# A nanobody against a bacterial XdhC-CoxI domain

The target is a bacterial XdhC-CoxI domain-containing protein, and the sequence shown may be one domain of it. The binding site consists of a helix, the strand beside it and nearby loops.

Target sequence: MALAEDLAVRDRWVAEGKKVAVATVISAVGSTPRPPGSRLLLSSAGEVVGSVSSGCVEGDVTVRAEAVLAGADPNVVTYGITDDQAFEVGLSCGGTIRVLIERW

Starting nanobody sequence: EVQVVESGGGLVQPGGSLRLSCAASGFTSGTIVDFMGWYRQAPGNQHERVAIISKDGRTKYPDSVKGRFTISRDNAKNTGYLQMNSLKSEDTAVYYCAALVLKDEGGPYWGQGTQVTVSS

A model of the two together, with the target as the first chain:
């Protein structure tokens, strides 16, 4: 999704009185499902838009994004996506991504 | 080894109640889980956050369950609970618990899921 579309979602949620967290792929090595710059947005109401791994680690990223909305510091998490993780979610993904999770 | 185990799922009629439990164990002695959360997934749908609770007891719910579901936790046991009242057919899903220790890069840790079915 283009940055302008992501900002429009953030601005709409903020206008609705919600807080927003963003998870951004800042580096990718190997055959990752999403390139650097890919974003997942989480609202304080639990709404999710976008993707960092097309389902491979979105659950984990969402839990950490909830923690950031609740006051945890921004952080970078490294995900090594294994063939087993990809198989469990029915997707073909692999490689290693680093994801920055912060309030937006 | 860190384990997260859900229990309490089952079949219930609309309007009924269930209480789910989430036992997190295997952390270094003295560790208290920073966040516990319940998520659900029905076939063909994405995961939905149902409830989260922080170590100090702050909670969040989506509008779809607010007023009907209550999350709680026992910090001494690292165990979380989800009281589900006034259940509806649309609450039918597999319910998963996640336990997050902020400094543990291996987490969050997920349970295997427990099925909740609301049907006449």
């Amino acid at each position: 999704m283009a940055l302008a579309e992501d900002l429009a979602v953030r601005d709409r949620w903020v206008a609705e009185g919600k807080k927003v967290a963003v998870a951004t792929v800042i580096s990718a090595v190997g055959s990752t499902p999403r390139p650097p710059g890919s974003r997942l947005l989480l609202s304080s109401a639990g709404e999710v838009v976008g993707s960092v791994s097309s389902g491979c680690v979105e659950g984990d990223v969402t839990v950490r994004a909830e923690a950031v909305l609740a006051g945890a510091d921004p952080n970078v998490v490294t995900y090594g996506i294994t063939d087993d993780q990809a198989f469990e979610v029915g997707l073909s993904c692999g490689g290693t991504i680093r994801v920055l999770i912060e309030r937006w | 080894e860190v384990q997260v185990v859900e229990s309490g799922g089952g079949l219930v009629q609309p309007g009924g109640s269930l209480r789910l439990s989430c036992a997190a164990s295997g952390f270094t002695s003295g560790t208290i889980v920073d966040f516990m959360g319940w998520y659900r997934q029905a076939p063909g749908n994405q995961h939905e956050r149902v409830a989260i609770i922080s170590k100090d007891g702050r909670t969040k719910y989506p509008d779809s369950v607010k007023g009907r579901f209550t999350i709680s936790r026992d910090n001494a046991k690292n165990t979380g609970y989800l009281q589900m009242n006034s259940l509806k057919s649309e609450d039918t899903a597999v319910y998963y618990c996640a336990a997050l220790v902020l400094k543990d890069e291996g987490g969050p840790y997920w349970g295997q899921g427990t099925q909740v079915t609301v049907s006449s």

Numbering runs sequentially along each chain and follows no antibody scheme. All structures and binding outcomes here are computed predictions, with no assay behind them.

The target helix presents nonpolar Val63, Ala67 and Ala70 among charged Asp60, Arg64 and Glu66, and the strand runs from Asn75 to Tyr79. The starting binder meets the helix with its three variable loops, CDR1 to CDR3, and with framework residues Tyr39, Arg49 and Trp110. Each step alters the incumbent, the best design so far, and is compared with it.

## CDR3 at the target's Arg64

Step 1 puts tryptophan in place of Glu105 and tyrosine in place of Gly107. The glutamate grazes target Arg64, to which the glycine backbone hydrogen-bonds. In terms of predicted binding, the pair makes the binder far inferior to the incumbent. No reliable pose emerges. Two large rings may crowd the loop, but their effects cannot be separated.

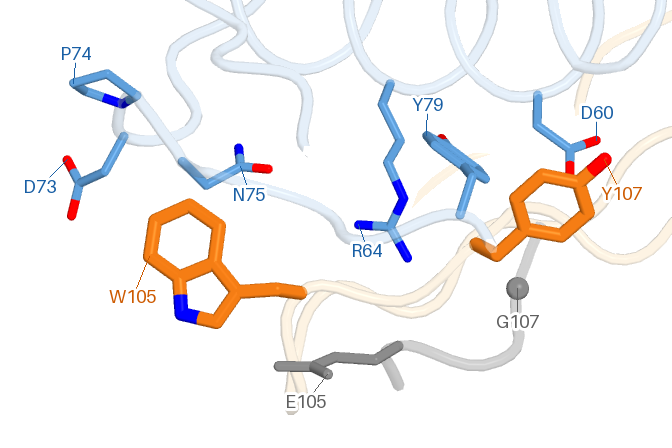
Trp105 and Tyr107 (orange) are laid over the old side chains (gray) in the earlier pose, near target Asp60, Arg64 and Tyr79 (blue). Throughout, dashed lines are the polar contacts of just the one model drawn; the text goes by what most predictions agree on, which may be fewer bonds.

Step 2 puts lysine in place of Asp104 and asparagine in place of Gly107, both backbone partners of target Arg64. Relative to the incumbent, computed binding deteriorates sharply. The arrangement of the complex is uncertain. Lysine may be unwelcome near a positive arginine, and asparagine may restrict a turn that glycine allows.

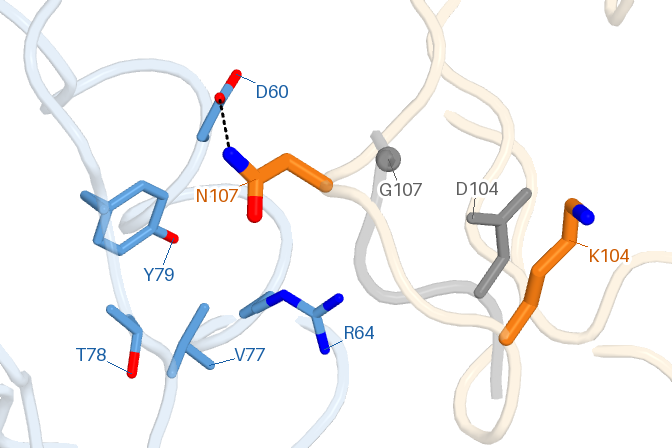
Lys104 and Asn107 appear with target Asp60, Arg64 and Val77 to Tyr79.

Step 3 puts proline in place of Ile52, which rests against target Glu66, and phenylalanine in place of Gly107, a partner of target Arg64. The pair is worth a look, because it greatly impairs predicted binding. The binder cannot be placed with confidence. Proline could disturb the strand entering CDR2, or phenylalanine could obstruct CDR3.

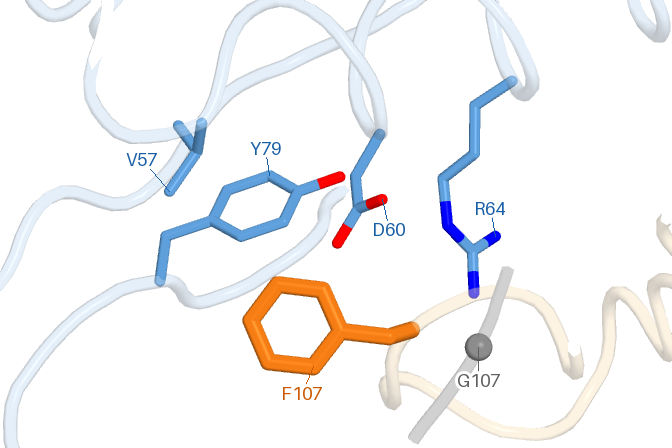
Phenylalanine in place of Gly107 is shown with target Val57, Asp60, Arg64 and Tyr79.

## The helix face and its margins

Step 4 puts asparagine in place of Ile52, changing only that neighbor of target Glu66. In terms of modelled binding, this makes the binder superior to the incumbent, and Asn52 is carried forward. Asparagine only brushes Glu66, but binder Tyr39 now hydrogen-bonds to that glutamate, and binder Phe35 gains contact with target Val63 and Glu66. Removing a branched hydrocarbon from beside the carboxylate probably lets these rings settle onto the helix.

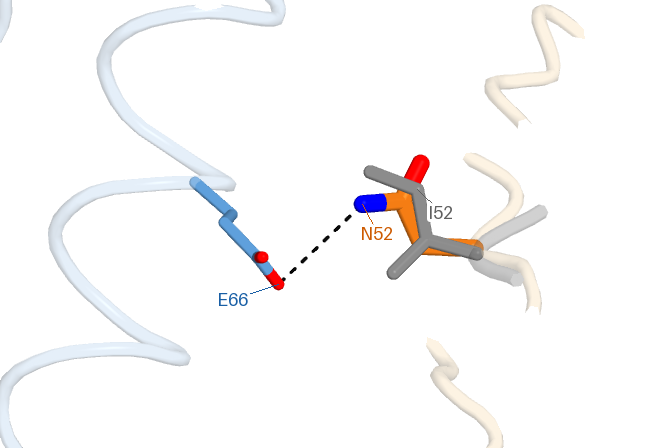
Asparagine in place of Ile52 is shown beside target Glu66.

Step 5 puts tyrosine in place of Phe35 and asparagine in place of Asp104. Phe35 covers target Val63, Glu66, Ala67 and Ala70, while the Asp104 backbone bonds to target Arg64. Relative to the incumbent, predicted binding deteriorates. Asn104 keeps the backbone bond, but Tyr35 lies against Ala67 alone. The added hydroxyl may displace the ring, although the lost charge at 104 could also matter.

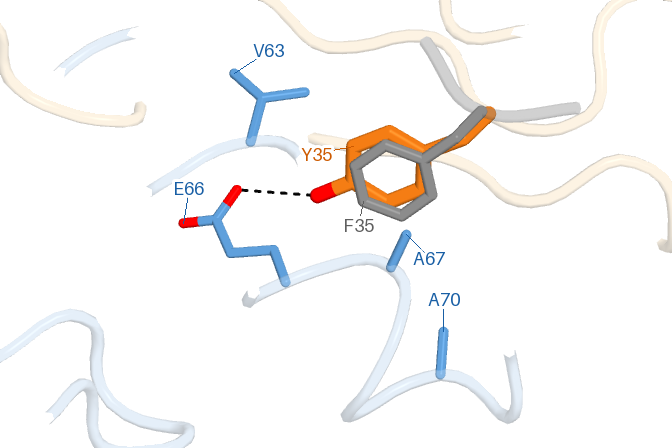
Tyrosine in place of Phe35 is shown with target Val63, Glu66, Ala67 and Ala70.

Step 6 puts aspartate in place of Glu105, which skims target Arg64 and Val76 to Thr78. The substitution is worth a look, because it hardly moves computed binding, and the incumbent stands. Asp105 rests against target Val77. Shortening the side chain while keeping its charge seems to count for little by itself.

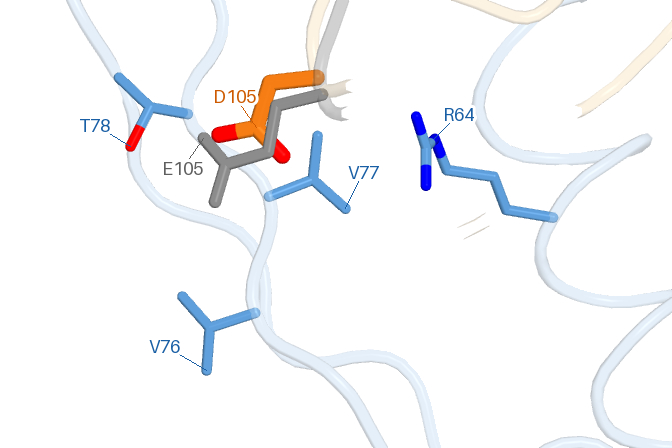
Aspartate in place of Glu105 appears with target Arg64 and Val76 to Thr78.

Step 7 puts arginine in place of Phe35, the ring on the target helix, and aspartate in place of Gly107, which bonds to target Arg64. In predicted binding, the variant is far inferior to the incumbent. It has no dependable pose. Arginine plausibly suits the alanine patch poorly, and any attraction between aspartate and Arg64 fails to rescue the pair.

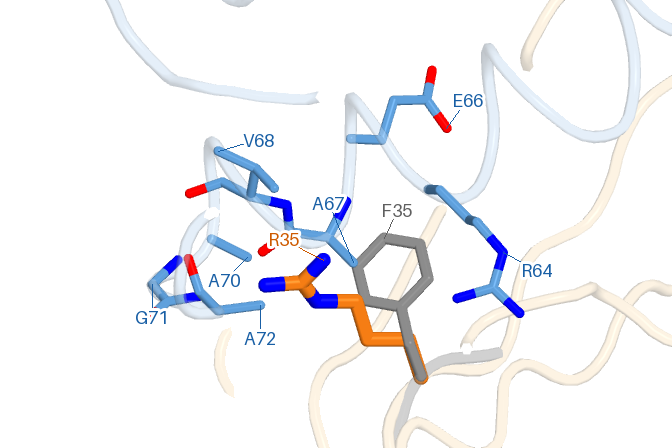
Arginine in place of Phe35 is laid onto the earlier pose, near target Glu66, Ala67 and Ala70.

Step 8 puts histidine in place of Lys60, a CDR2 residue in faint contact with target Ser44. Relative to the incumbent, modelled binding persists about unchanged, and lysine stays. His60 makes no lasting contact, which suggests that this peripheral touch contributes little.

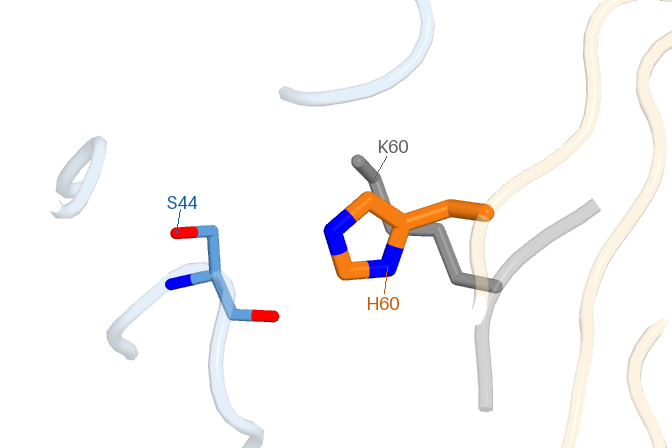
Histidine in place of Lys60 is shown with target Ser44.

Step 9 puts isoleucine in place of Phe35 and arginine in place of Pro108. Both old residues lie on target Val63, with proline also meeting target Asp60. The pair merits attention, because it severely impairs predicted binding. No trustworthy complex results. Isoleucine lacks the broad aromatic face and arginine lacks proline's rigidity, so either could loosen the fit.

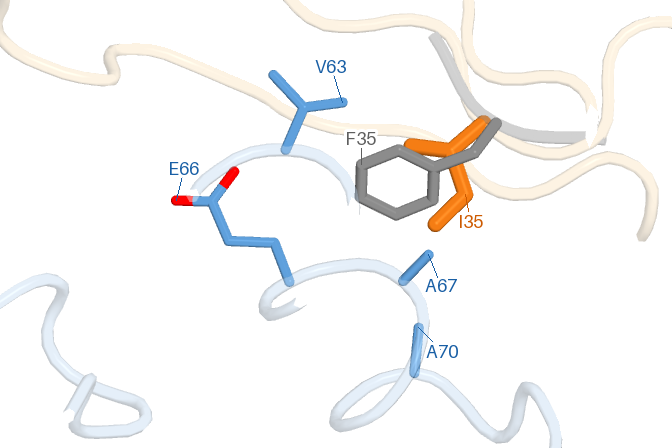
Isoleucine in place of Phe35 is laid onto the earlier pose, with target Val63, Glu66, Ala67 and Ala70.

Step 10 puts isoleucine in place of Leu100, which leans on target Val63 and Arg64, and proline in place of Gly107, which bonds to that arginine. In terms of computed binding, the result is far inferior to the incumbent. Its contacts cannot be assigned reliably. Isoleucine branches nearer the backbone and proline restricts backbone angles, so either might reshape CDR3.

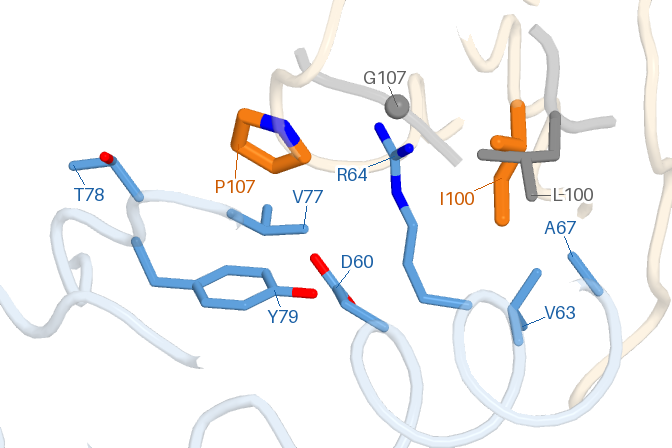
Ile100 and Pro107 appear with target Asp60, Val63, Arg64 and Tyr79.

Step 11 puts leucine in place of Ala98, which meets target Val63 from the base of CDR3. Relative to the incumbent, predicted binding deteriorates greatly. Leucine still reaches Val63, but binder Tyr39 and Leu100 lose their packing there, and Tyr39 also loses its packing against target Glu66. The larger side chain apparently acts as a wedge where a methyl group fits.

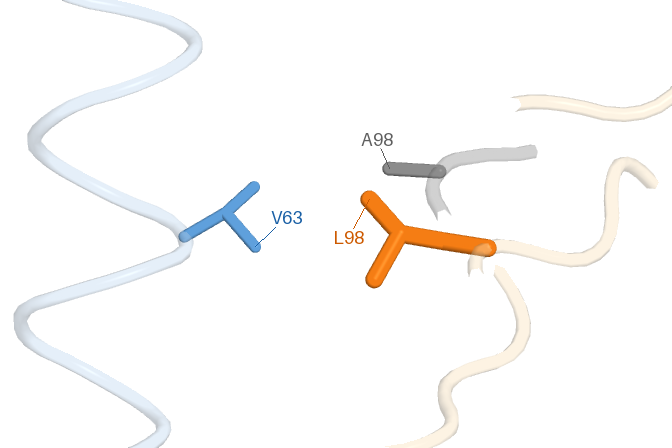
Leucine in place of Ala98 is shown against target Val63.

## Across the helix and the adjoining strand

Step 12 puts isoleucine in place of Leu102, which contacts target Ala72, and aspartate in place of Glu105, which skims target Arg64 and the strand. The pair is worth a look, because it improves modelled binding, and both substitutions enter the incumbent. Ile102 keeps Ala72, reaches target Asn75 and bonds through its backbone to Arg64. Asp105 lies on target Val77 and hydrogen-bonds to the backbone of target Thr78. Since Asp105 alone is neutral in step 6, isoleucine appears to supply the gain or enable it, perhaps by seating the loop along the strand.

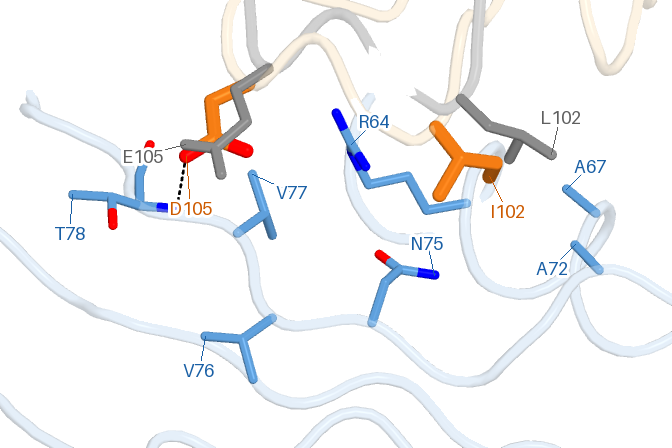
Ile102 and Asp105 appear with target Arg64, Ala72, Asn75, Val77 and Thr78.

Step 13 puts tyrosine in place of Phe35, on the helix, and glycine in place of Ile102, which engages target Arg64, Ala72 and Asn75. For predicted binding, this makes the binder far inferior to the incumbent. Tyr35 hydrogen-bonds to target Glu66 but leaves Ala70. Gly102 holds no stable contact, and binder Asp105 loses its bond to target Thr78. A slacker CDR3 may compound the shift of the ring.

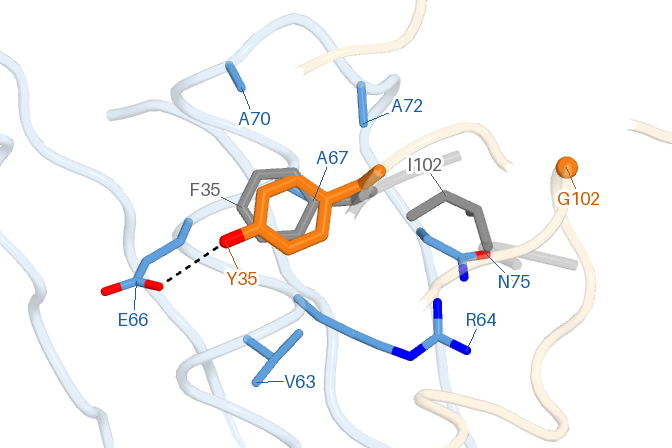
Tyr35 and Gly102 appear with target Arg64, Glu66, Ala70, Ala72 and Asn75.

Step 14 puts isoleucine in place of Lys60, which grazes target Ser44, and arginine in place of Leu100, which sits on target Val63 and Arg64. Relative to the incumbent, computed binding deteriorates steeply. No convincing pose is found. A positive charge beside Arg64 is a plausible cause, though it is not tested alone.

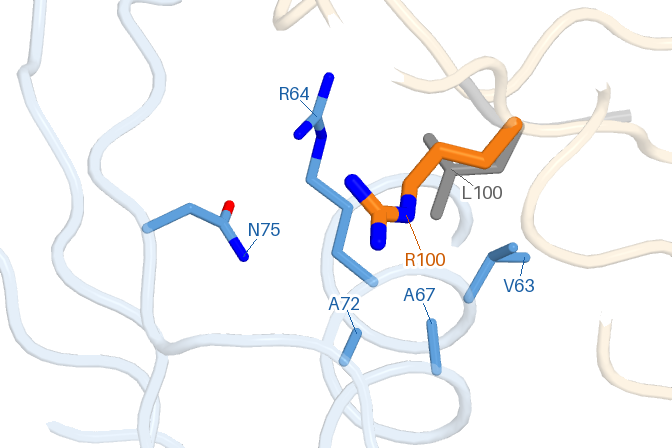
Arginine in place of Leu100 is laid onto the earlier pose, near target Val63, Arg64 and Ala67.

Step 15 puts glutamate in place of Phe35, which spans target Val63, Glu66, Ala67 and Ala70. The substitution deserves notice, because it greatly impairs predicted binding. Glu35 retains only Ala67, and binder Ile102 leaves target Ala72, although binder Trp110 gains contact with target Gly59. A carboxylate probably covers this nonpolar patch poorly and may repel Glu66.

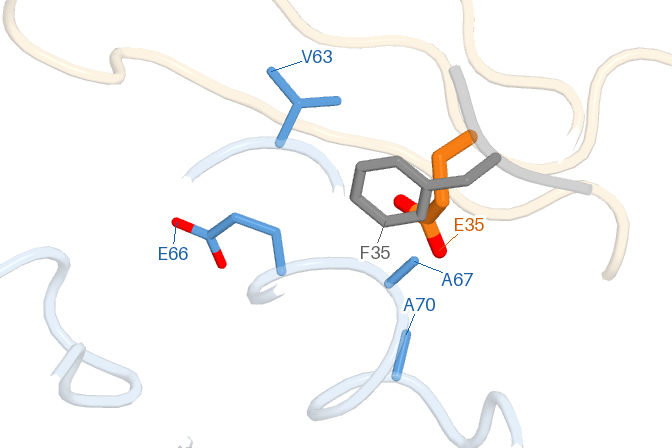
Glutamate in place of Phe35 is shown with target Val63, Glu66, Ala67 and Ala70.

Step 16 puts proline in place of Asn52 and arginine in place of Ser54, CDR2 residues that lightly touch target Glu66 and Ala70, respectively. In terms of modelled binding, the variant is far inferior to the incumbent. Pro52 has no persistent contact. Arg54 lies on Ala70 and bonds to its backbone, and binder Arg49 gains a bond to the target Ser44 backbone, but binder Phe35 loses Ala70. Displacement of that ring, or strain from proline, may outweigh the new bonds.

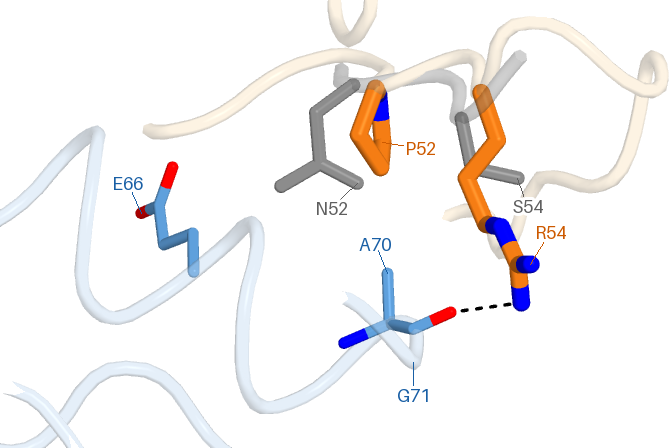
Pro52 and Arg54 appear with target Glu66, Ala70 and Gly71.

Step 17 puts tyrosine in place of Ile102, which meets target Arg64, Ala72 and Asn75, and asparagine in place of Pro108, which rests on target Asp60 and Val63. Relative to the incumbent, predicted binding deteriorates severely. The pose is unresolved. Added bulk on one side of CDR3 or lost stiffness on the other could unseat it.

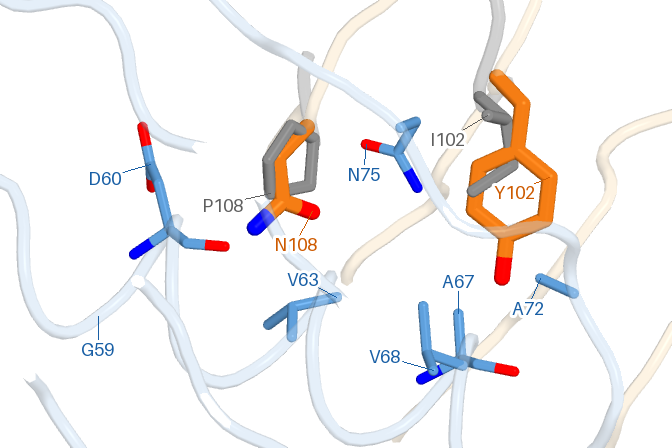
Tyr102 and Asn108 are laid onto the earlier pose, with target Asp60, Val63, Ala72 and Asn75.

Step 18 puts aspartate in place of Lys60, which brushes target Ser44, and tyrosine in place of Asp104, whose backbone bonds to target Arg64. The pair is worth a look, because it improves computed binding, and both substitutions are kept. Their own contacts stay the same while CDR3 rearranges. The binder's Gly106 backbone now bonds to Arg64 and to the target Thr78 backbone, and binder Asp105 shifts its packing from target Val77 to Thr78. Binder Gly107 gives up Arg64, and binder Ile102 leaves target Ala72. Closer pairing with the strand may explain the gain, but the contacts do not reveal which substitution causes it.

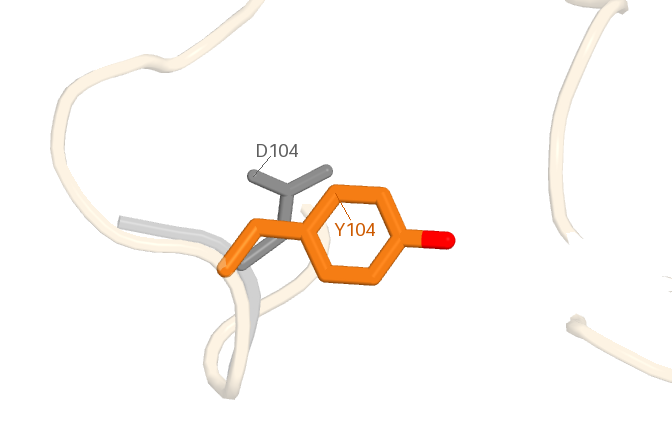
Tyrosine in place of Asp104 is shown, with no target residue near enough to draw.

## The interface as a whole

The design from step 18 ranks highest in the series, with predicted binding far better than that of the start and a confidently modelled interface. It carries Asn52, Asp60, Ile102, Tyr104 and Asp105.

Final sequence: EVQVVESGGGLVQPGGSLRLSCAASGFTSGTIVDFMGWYRQAPGNQHERVANISKDGRTDYPDSVKGRFTISRDNAKNTGYLQMNSLKSEDTAVYYCAALVIKYDGGPYWGQGTQVTVSS

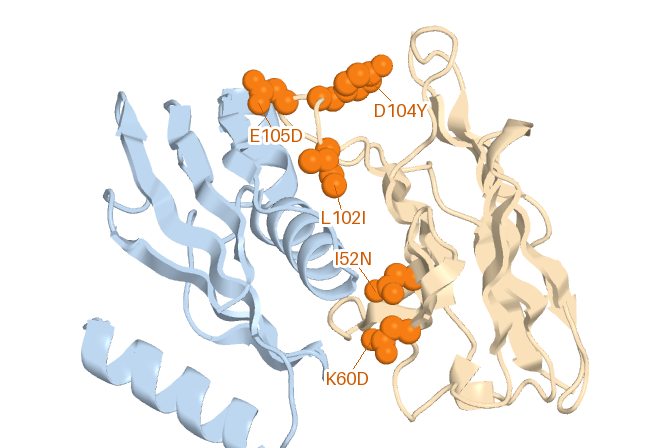
The final complex shows the target in pale blue and the binder in pale orange, with side chains that differ from the start as orange spheres.

On the target helix, the predictions favor a close, largely nonpolar fit around Val63. The binder supplies an unsubstituted aromatic ring at Phe35, a small side chain at Ala98 and a compact ring at Pro108, with Leu100 against target Arg64. Binder Tyr39 and Trp110 combine packing with hydrogen bonds to target Glu66 and Asp60, respectively, and polar asparagine is preferred to isoleucine at binder position 52.

Along Arg64 and the target strand, the predictions favor a CDR3 that offers its backbone for hydrogen bonding. Aliphatic Ile102 meets target Asn75, short acidic Asp105 and its neighbor Gly106 engage target Thr78, and Gly107 bonds to target Tyr79. Binder Asp60 and Tyr104 are supported only as a pair.

The clearest things to avoid are bulk at binder position 98 and a negative charge at 35. Other replacements of Phe35, proline at 52, and every tested replacement of Leu100, Gly107 or Pro108 also accompany weaker predicted binding, though always alongside a second substitution.